The starting design was a nanobody modelled against the RRM domain of the Drosophila melanogaster DNA-binding protein modulo, lying across the domain's β-sheet and neighbouring loops.

Target sequence: QIVFVTNLPNEYLHKDLVALFAKFGRLSALQRFTNLNGNKSVLIAFDTSTGAEAVLQAKPKALTLGDNVLSVSQPRN

Starting nanobody: EVQLVESGGGLVQPGGSLTLSCAASGSGFIILLDAWYRQAPGKKRELVAGIFNNGGTFYMDSVKGRFTISRDNAKNSVYLQMNSLRAEDTAVYYCTAFTEDGRTGDLDFYWGQGTLVTVSS

Predicted starting complex, target first:
Amino acid sequence: QIVFVTNLPNEYLHKDLVALFAKFGRLSALQRFTNLNGNKSVLIAFDTSTGAEAVLQAKPKALTLGDNVLSVSQPRN
Amino acid sequence: EVQLVESGGGLVQPGGSLTLSCAASGSGFIILLDAWYRQAPGKKRELVAGIFNNGGTFYMDSVKGRFTISRDNAKNSVYLQMNSLRAEDTAVYYCTAFTEDGRTGDLDFYWGQGTLVTVSS
């Protein structure tokens, strides 16, 4: 139910990020992080696994924010 | 690397309370998210609640208002306070951590061994 997102553009509006992922399902939480090397990432919790699975199967066009195709993955095990 | 150890599970009556604890050990990492999952017999593992490194919390609808997640950074510990317990809360509860390696920036996900909570009259 948690999706990890990378390859975010240098600048983007929080509302646009939320709107992009809300198309796949209702969100419980969305939190942005900056890692040690300065790269930005996002952790998203969906209310159901259906939204998370839809994100992981989405075509690159549906995962585009600005000029970037966002990279999505799920924690394994 | 990270090791997670849960404690606090046990047998409790409906309407009762339990506090689960998760102690994290190891060095050279930053925890980005601590989360509790649970798995009831015959069901898939499900997310219960989480707490981000900035203190923001979230809960699945089934536990909102009854469960509270918290963190004590001095003790490297995460707690799940479970109140108003119901039979459907019976499950093995797993502590998890999503981490960033302090040297490489690599992202990893860790599971504890699990602690059993049984809610029964």
């Amino acid at each position: 139910q948690i999706v990890f997102v990378t390859n975010l553009p240098n600048e983007y509006l929080h509302k646009d990020l939320v709107a992009l992922f809300a198309k796949f399902g209702r969100l419980s939480a969305l939190q942005r992080f900056t890692n040690l090397n300065g790269n930005k990432s996002v952790l998203i919790a969906f209310d159901t696994s259906t939204g998370a699975e839809a994100v992981l199967q989405a075509k690159p066009k549906a995962l585009t924010l600005g000029d970037n195709v966002l990279s999505v993955s799920q924690p394994r095990n | 690397e990270v090791q997670l150890v849960e404690s606090g599970g046990g047998l409790v009556q409906p309407g009762g309370s339990l506090t689960l604890s998760c102690a994290a050990s190891g060095s050279g990492f930053i925890i980005l998210l601590d989360a509790w999952y649970r798995q009831a017999p015959g069901k898939k593992r499900e997310l219960v609640a989480g707490i981000f490194n900035n203190g923001g919390t979230f809960y699945m609808d089934s536990v909102k208002g009854r469960f509270t997640i918290s963190r004590d950074n001095a003790k490297n510990s995460v707690y799940l306070q479970m109140n108003s317990l119901r039979a459907e809360d019976t499950a093995v509860y797993y502590c998890t951590a999503f981490t960033e390696d302090g040297r490489t920036g690599d992202l990893d996900f860790y599971w504890g061994q699990g602690t059993l909570v049984t809610v029964s009259s």

Residues are numbered sequentially along each chain, not by an antibody scheme. Binder L32, L33, L47, F98, L107 and F109 covered a hydrophobic surface formed by target I2, F4, F33, L43 and P75. CDR2 lay over target A29 and Q31, binder I30 and E100 met target L36, and framework D61 formed a salt bridge with target R26. All structures and binding changes here were computed predictions, not measurements.

The substitution L107->N in CDR3 was predicted to boost binding. Like the leucine, the asparagine rested against target F4, but its amide also hydrogen-bonded to target N35. That bond may have outweighed the loss of packing between binder I30 and target L36. This became the working design.

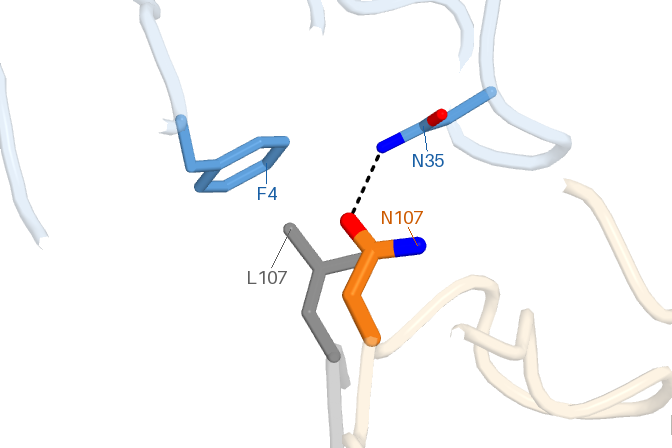
L107->N beside target F4 and N35, with the old side chain in gray, the new one in orange and target residues in blue. Dashes in these pictures mark polar contacts in a single prediction; the description keeps to bonds found in a majority of the models.

Together, N54->A, F58->M and F98->T were strongly disfavored by the calculation. Binder N54 had hydrogen-bonded to target Q31, F58 had covered target S28, A29 and A45, and F98 had lain against target F4 and L43. The new design could not be placed reliably. Removing an amide and both rings plausibly stripped away too much, though no single substitution could be blamed.

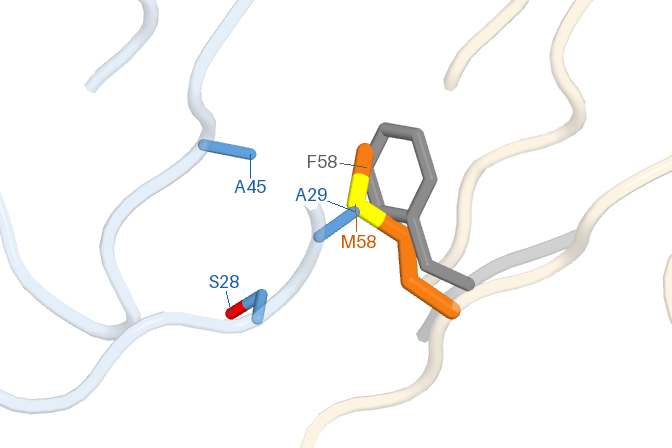
F58->M with target S28, A29 and A45.

With I30->R, F98->V, N107->Y and D108->Y, the modelled interface improved. The pose shifted, and binder Y107 spread over target F4, F33 and P75, giving up the bond to N35 while its backbone paired with that of target R76. The smaller V98 touched target I2 and F4 instead of F4 and L43. Binder R30 reached the backbone of target T34 with a hydrogen bond and leaned on L36, which the isoleucine had only grazed. Y108 met target R76, where the aspartate had held no lasting contact.

Elsewhere, binder L32 gained target F4 and L43, and binder Y37 gained target Q1, while binder L47 left target Q1 and I2, and F52 left target F33. Shrinking position 98 may have made room for a ring at 107, but the effects were not separated. All four substitutions were carried forward.

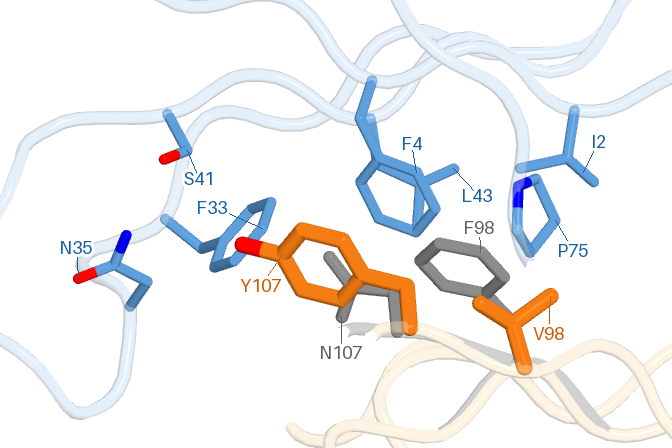
N107->Y and F98->V near target I2, F4, F33, L43 and P75, with the old binder laid onto the new pose.

The pair D106->Y and F109->E was predicted to be beneficial. Binder Y106 stayed against target R76 without the aspartate's salt bridge. E109 kept the contact with target P75 and the backbone bond to R76 but no longer reached I2, and binder L32 lost target L43. These losses did not explain the gain, although an aromatic ring can sit well against arginine. Both substitutions entered the working design.

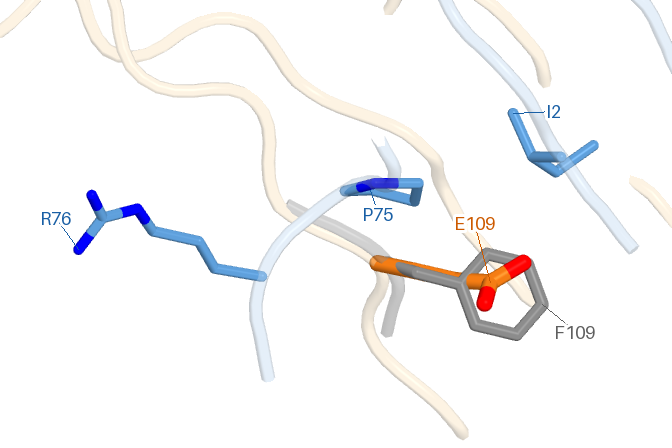
F109->E with target I2, P75 and R76.

On its own, N53->S in CDR2 was predicted to be neutral. Neither side chain engaged the target steadily, and the loss of contact between binder V98 and target I2 carried no evident cost. The working design kept N53.

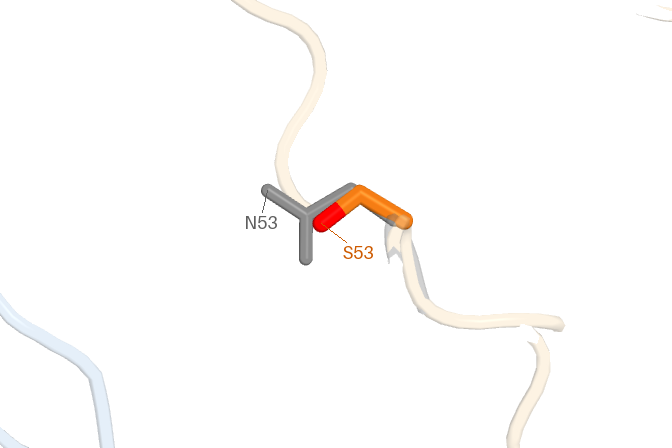
N53->S, with no target residue near enough to be drawn.

The calculation favored the combination of F52->L, N53->S and G56->N. Binder F52 had spanned target A29, Q31 and L43, whereas the leucine touched only Q31. Binder S53 and N54 now both hydrogen-bonded to that glutamine, with N54 also resting against it, and binder L33 gained target I2. Position 56 made no stable contact before or after. Since the serine alone had made no difference, its neighbours' substitutions may have let CDR2 settle around the glutamine's polar amide. This design became the working design.

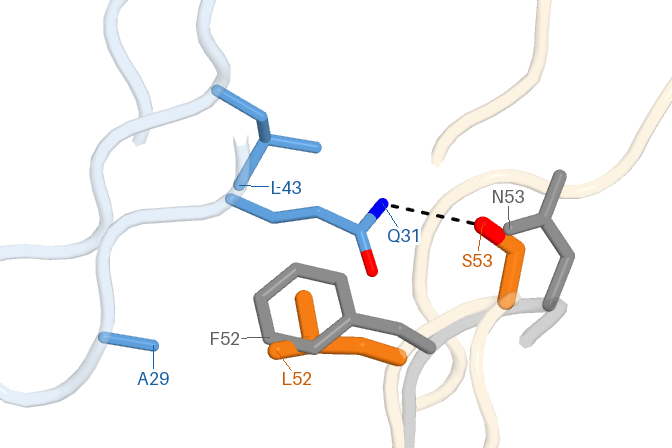
F52->L and N53->S with target A29, Q31 and L43.

When the binder received L33->F and Y107->L, the modelled interface deteriorated sharply. No dependable pose emerged. Binder L33 had fitted against target I2 and L43, where a phenyl ring might have been too bulky, and leucine at 107 might not have covered target F4, F33 and P75 as tyrosine had. Neither substitution was kept.

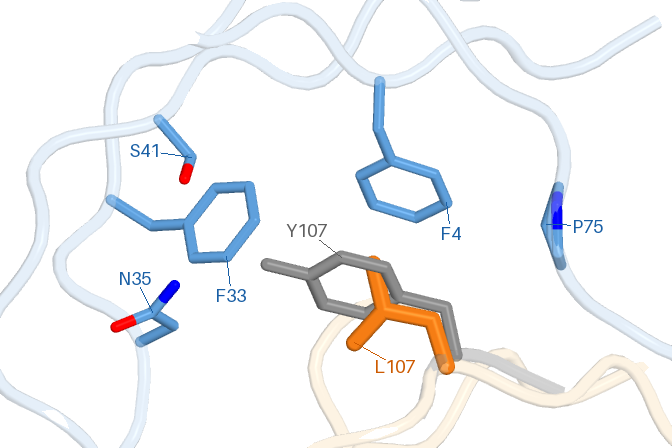
Y107->L with target F4, F33 and P75.

The single substitution Y107->I was predicted to diminish binding greatly. Isoleucine retained target F4 and P75 and the backbone bond to R76, but lost target F33. Binder L32 moved from target F4 to L43, V98 also lost target F4, and N54 lost a hydrogen bond to target Q31. This design isolated position 107 and suggested that hydrophobicity was not enough there: a short, branched side chain could not replace the long, flat ring. Y107 stayed.

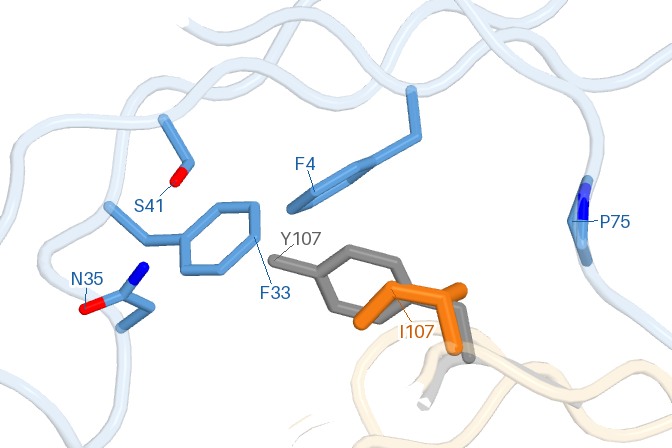
Y107->I among target F4, F33, N35, S41 and P75.

A design carrying L32->I, S53->T, D101->W and Y107->L was heavily disfavored by the calculation. In a shifted pose, binder L107 held target F4 and the R76 backbone but lost F33 and P75, while I32 kept target F33 and lost F4. T53 lacked the serine's bond to target Q31, and W101 found no steady partner where the aspartate had brushed target L36. Binder N54 and E109 also stopped packing against target Q31 and P75, respectively. The cost may have been spread across these losses, and the design was dropped.

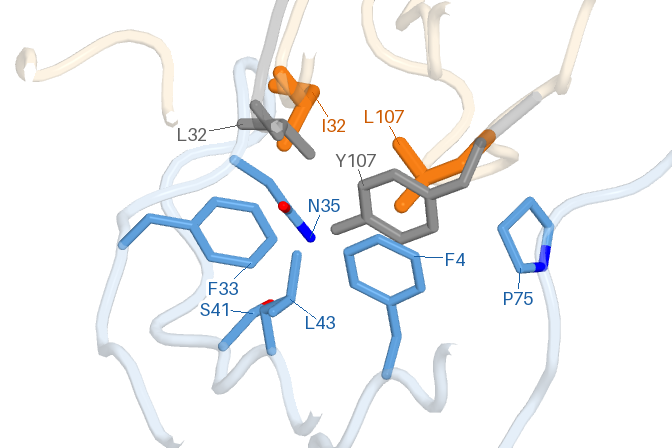
Y107->L and L32->I with target F4, F33, L43 and P75.

E100->Y in CDR3 was predicted to be highly deleterious. The glutamate had lain along target N35 and L36 and hydrogen-bonded to the L36 backbone. With tyrosine, the binder's placement became uncertain. A flexible side chain ending in a carboxylate suits an exposed backbone amide, and a rigid ring probably could not reproduce that geometry. The working design retained E100.

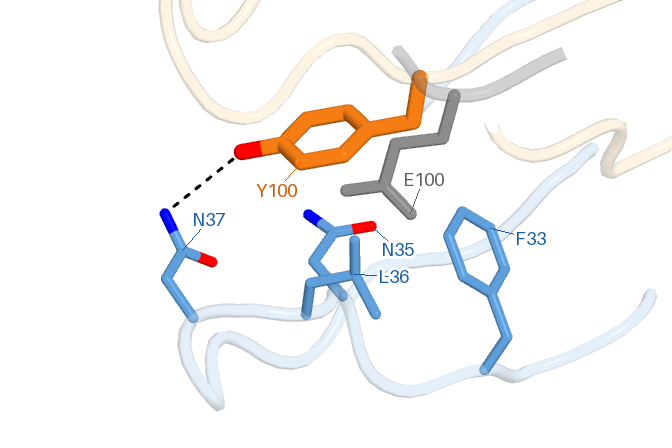
E100->Y with target F33, N35, L36 and N37.

Introducing Y106->T and Y107->N was predicted to diminish binding. Threonine still touched target R76, and asparagine kept target F4, P75 and the R76 backbone bond, but contact with target F33 disappeared. Asparagine had earlier been favored over leucine here, but it now replaced a tyrosine and made no bond to target N35. The lost ring at 107 was a likely cause, though T106 may have contributed. Both tyrosines stayed.

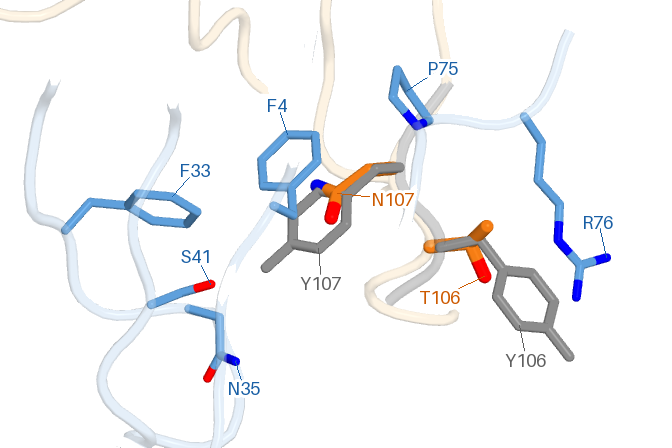
Y107->N and Y106->T with target F4, F33, P75 and R76.

The modelled interface deteriorated markedly with R30->W and Y107->H. Tryptophan remained on target L36 but lacked the arginine's bond to the target T34 backbone. Histidine preserved all of the tyrosine's contacts, including target F33, so reaching that residue did not guarantee a good result. In CDR2, S53 lost its bond to target Q31 and N54 its packing there. The missing polar contacts, the smaller and more polar ring, or both could have been responsible. The working design was unchanged.

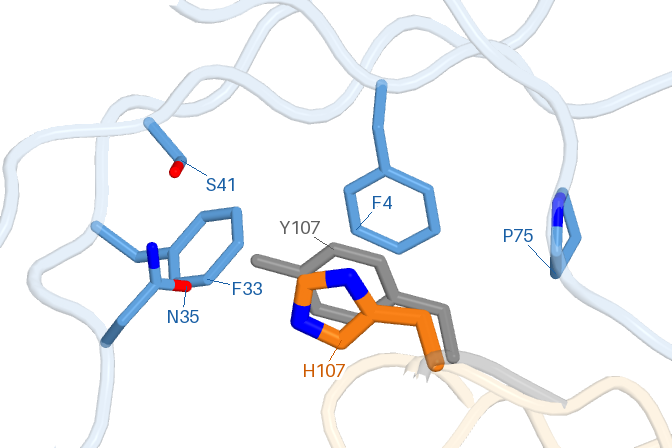
Y107->H beside target F4, F33 and P75.

Y108->F left predicted binding essentially unchanged. Either ring lay against target R76, suggesting that the hydroxyl added little at this position. The tyrosine was retained.

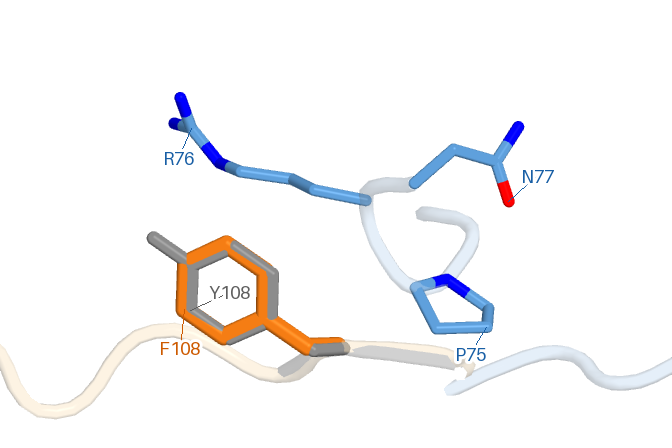
Y108->F with target P75, R76 and N77.

Combining R30->Y, L33->Y, S53->T and Y106->R was predicted to be severely deleterious. The model gave no trustworthy pose, leaving only the old contacts as a guide. The substitutions put the bonds to target T34 and Q31 at risk, brought a larger, more polar group to target I2 and L43, and set a positive charge near target R76. Any of these could have mattered, and none of the substitutions was adopted.

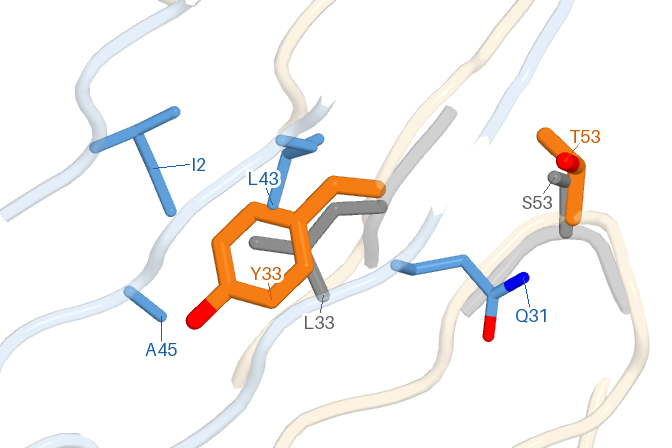
L33->Y and S53->T with target I2, Q31, L43 and A45.

The calculation strongly disfavored Y106->E, Y107->D and E109->F in combination. Here too the binder had no well-defined placement. These positions had held CDR3 against target P75 and R76, with Y107 also covering target F4 and F33. An earlier working design had accommodated an acid at 106 and phenylalanine at 109, so suspicion fell mainly on D107, whose charge would be costly to bury among hydrophobic residues. The design was set aside.

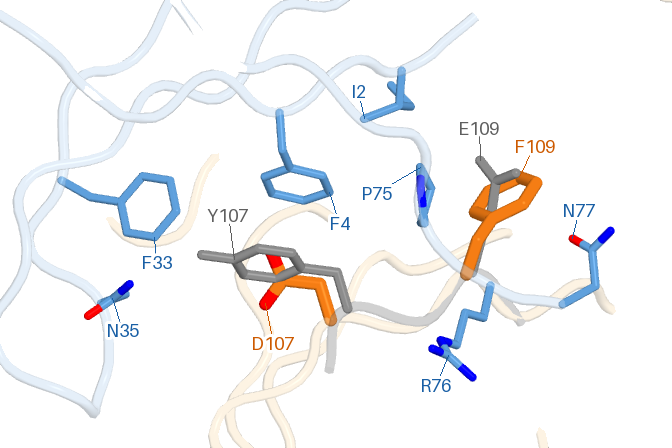
Y107->D and E109->F near target I2, F4, F33, P75 and R76, with the variant laid onto the earlier design's pose.

Y107->N with Y108->F was predicted to diminish binding substantially. Binder F108 still lay on target R76, while N107 kept target F4, P75 and the R76 backbone bond but again missed F33. Because Y108->F alone had been neutral, the asparagine was the likelier cause. The contacts did not explain why this pair fared worse than N107 with T106. Neither substitution was carried forward.

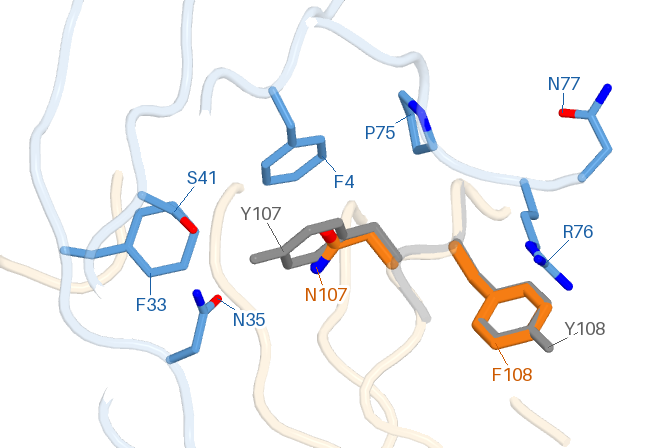
Y107->N and Y108->F with target F4, F33, P75 and R76.

The best design overall was the working design reached with F52->L, N53->S and G56->N. Relative to the start it also carried I30->R, F98->V, D106->Y, L107->Y, D108->Y and F109->E. It was predicted to bind far better than the starting nanobody, and its interface was modelled with confidence.

Final nanobody: EVQLVESGGGLVQPGGSLTLSCAASGSGFRILLDAWYRQAPGKKRELVAGILSNGNTFYMDSVKGRFTISRDNAKNSVYLQMNSLRAEDTAVYYCTAVTEDGRTGYYYEYWGQGTLVTVSS

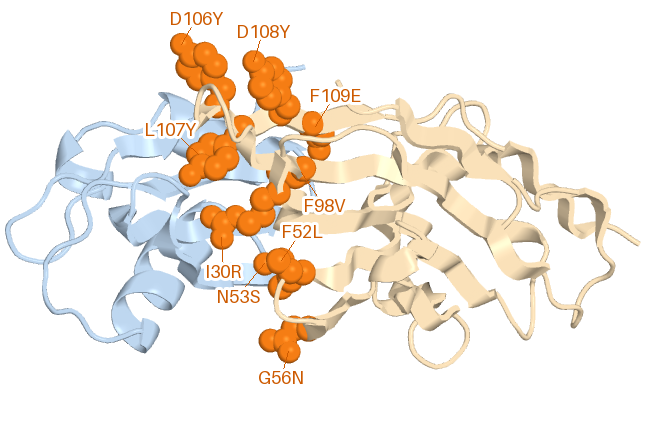
The whole final complex, with the target in pale blue, the binder in pale orange and side chains that differ from the start as orange spheres.

Against this target, the predictions favored a hydrophobic centre bordered by hydrogen bonds. The clearest preferences, each tested by a single substitution, were tyrosine at binder 107, spanning target F4, F33 and P75, and glutamate at binder 100, bonded to the target L36 backbone. Aliphatic side chains at binder 32, 33 and 98 completed the cover of the sheet. Rings at binder 106 and 108 lay against target R76, with tyrosine or phenylalanine serving at 108, while the backbones of 107 and 109 paired with that arginine's backbone.

At the edges, on evidence from combined substitutions, the predictions favored arginine at binder 30 for the target T34 backbone, and L52 with the small polar S53 and N54 around target Q31. Binder F58 on target S28 and A29, and D61 paired with target R26, also remained in the interface. The changes to avoid were a short aliphatic, polar or charged replacement for Y107 and a tyrosine at 100. Less certainly, the predictions also argued against aromatic residues at binder 30 or 33 and threonine at 53, which appeared only in disfavored combinations.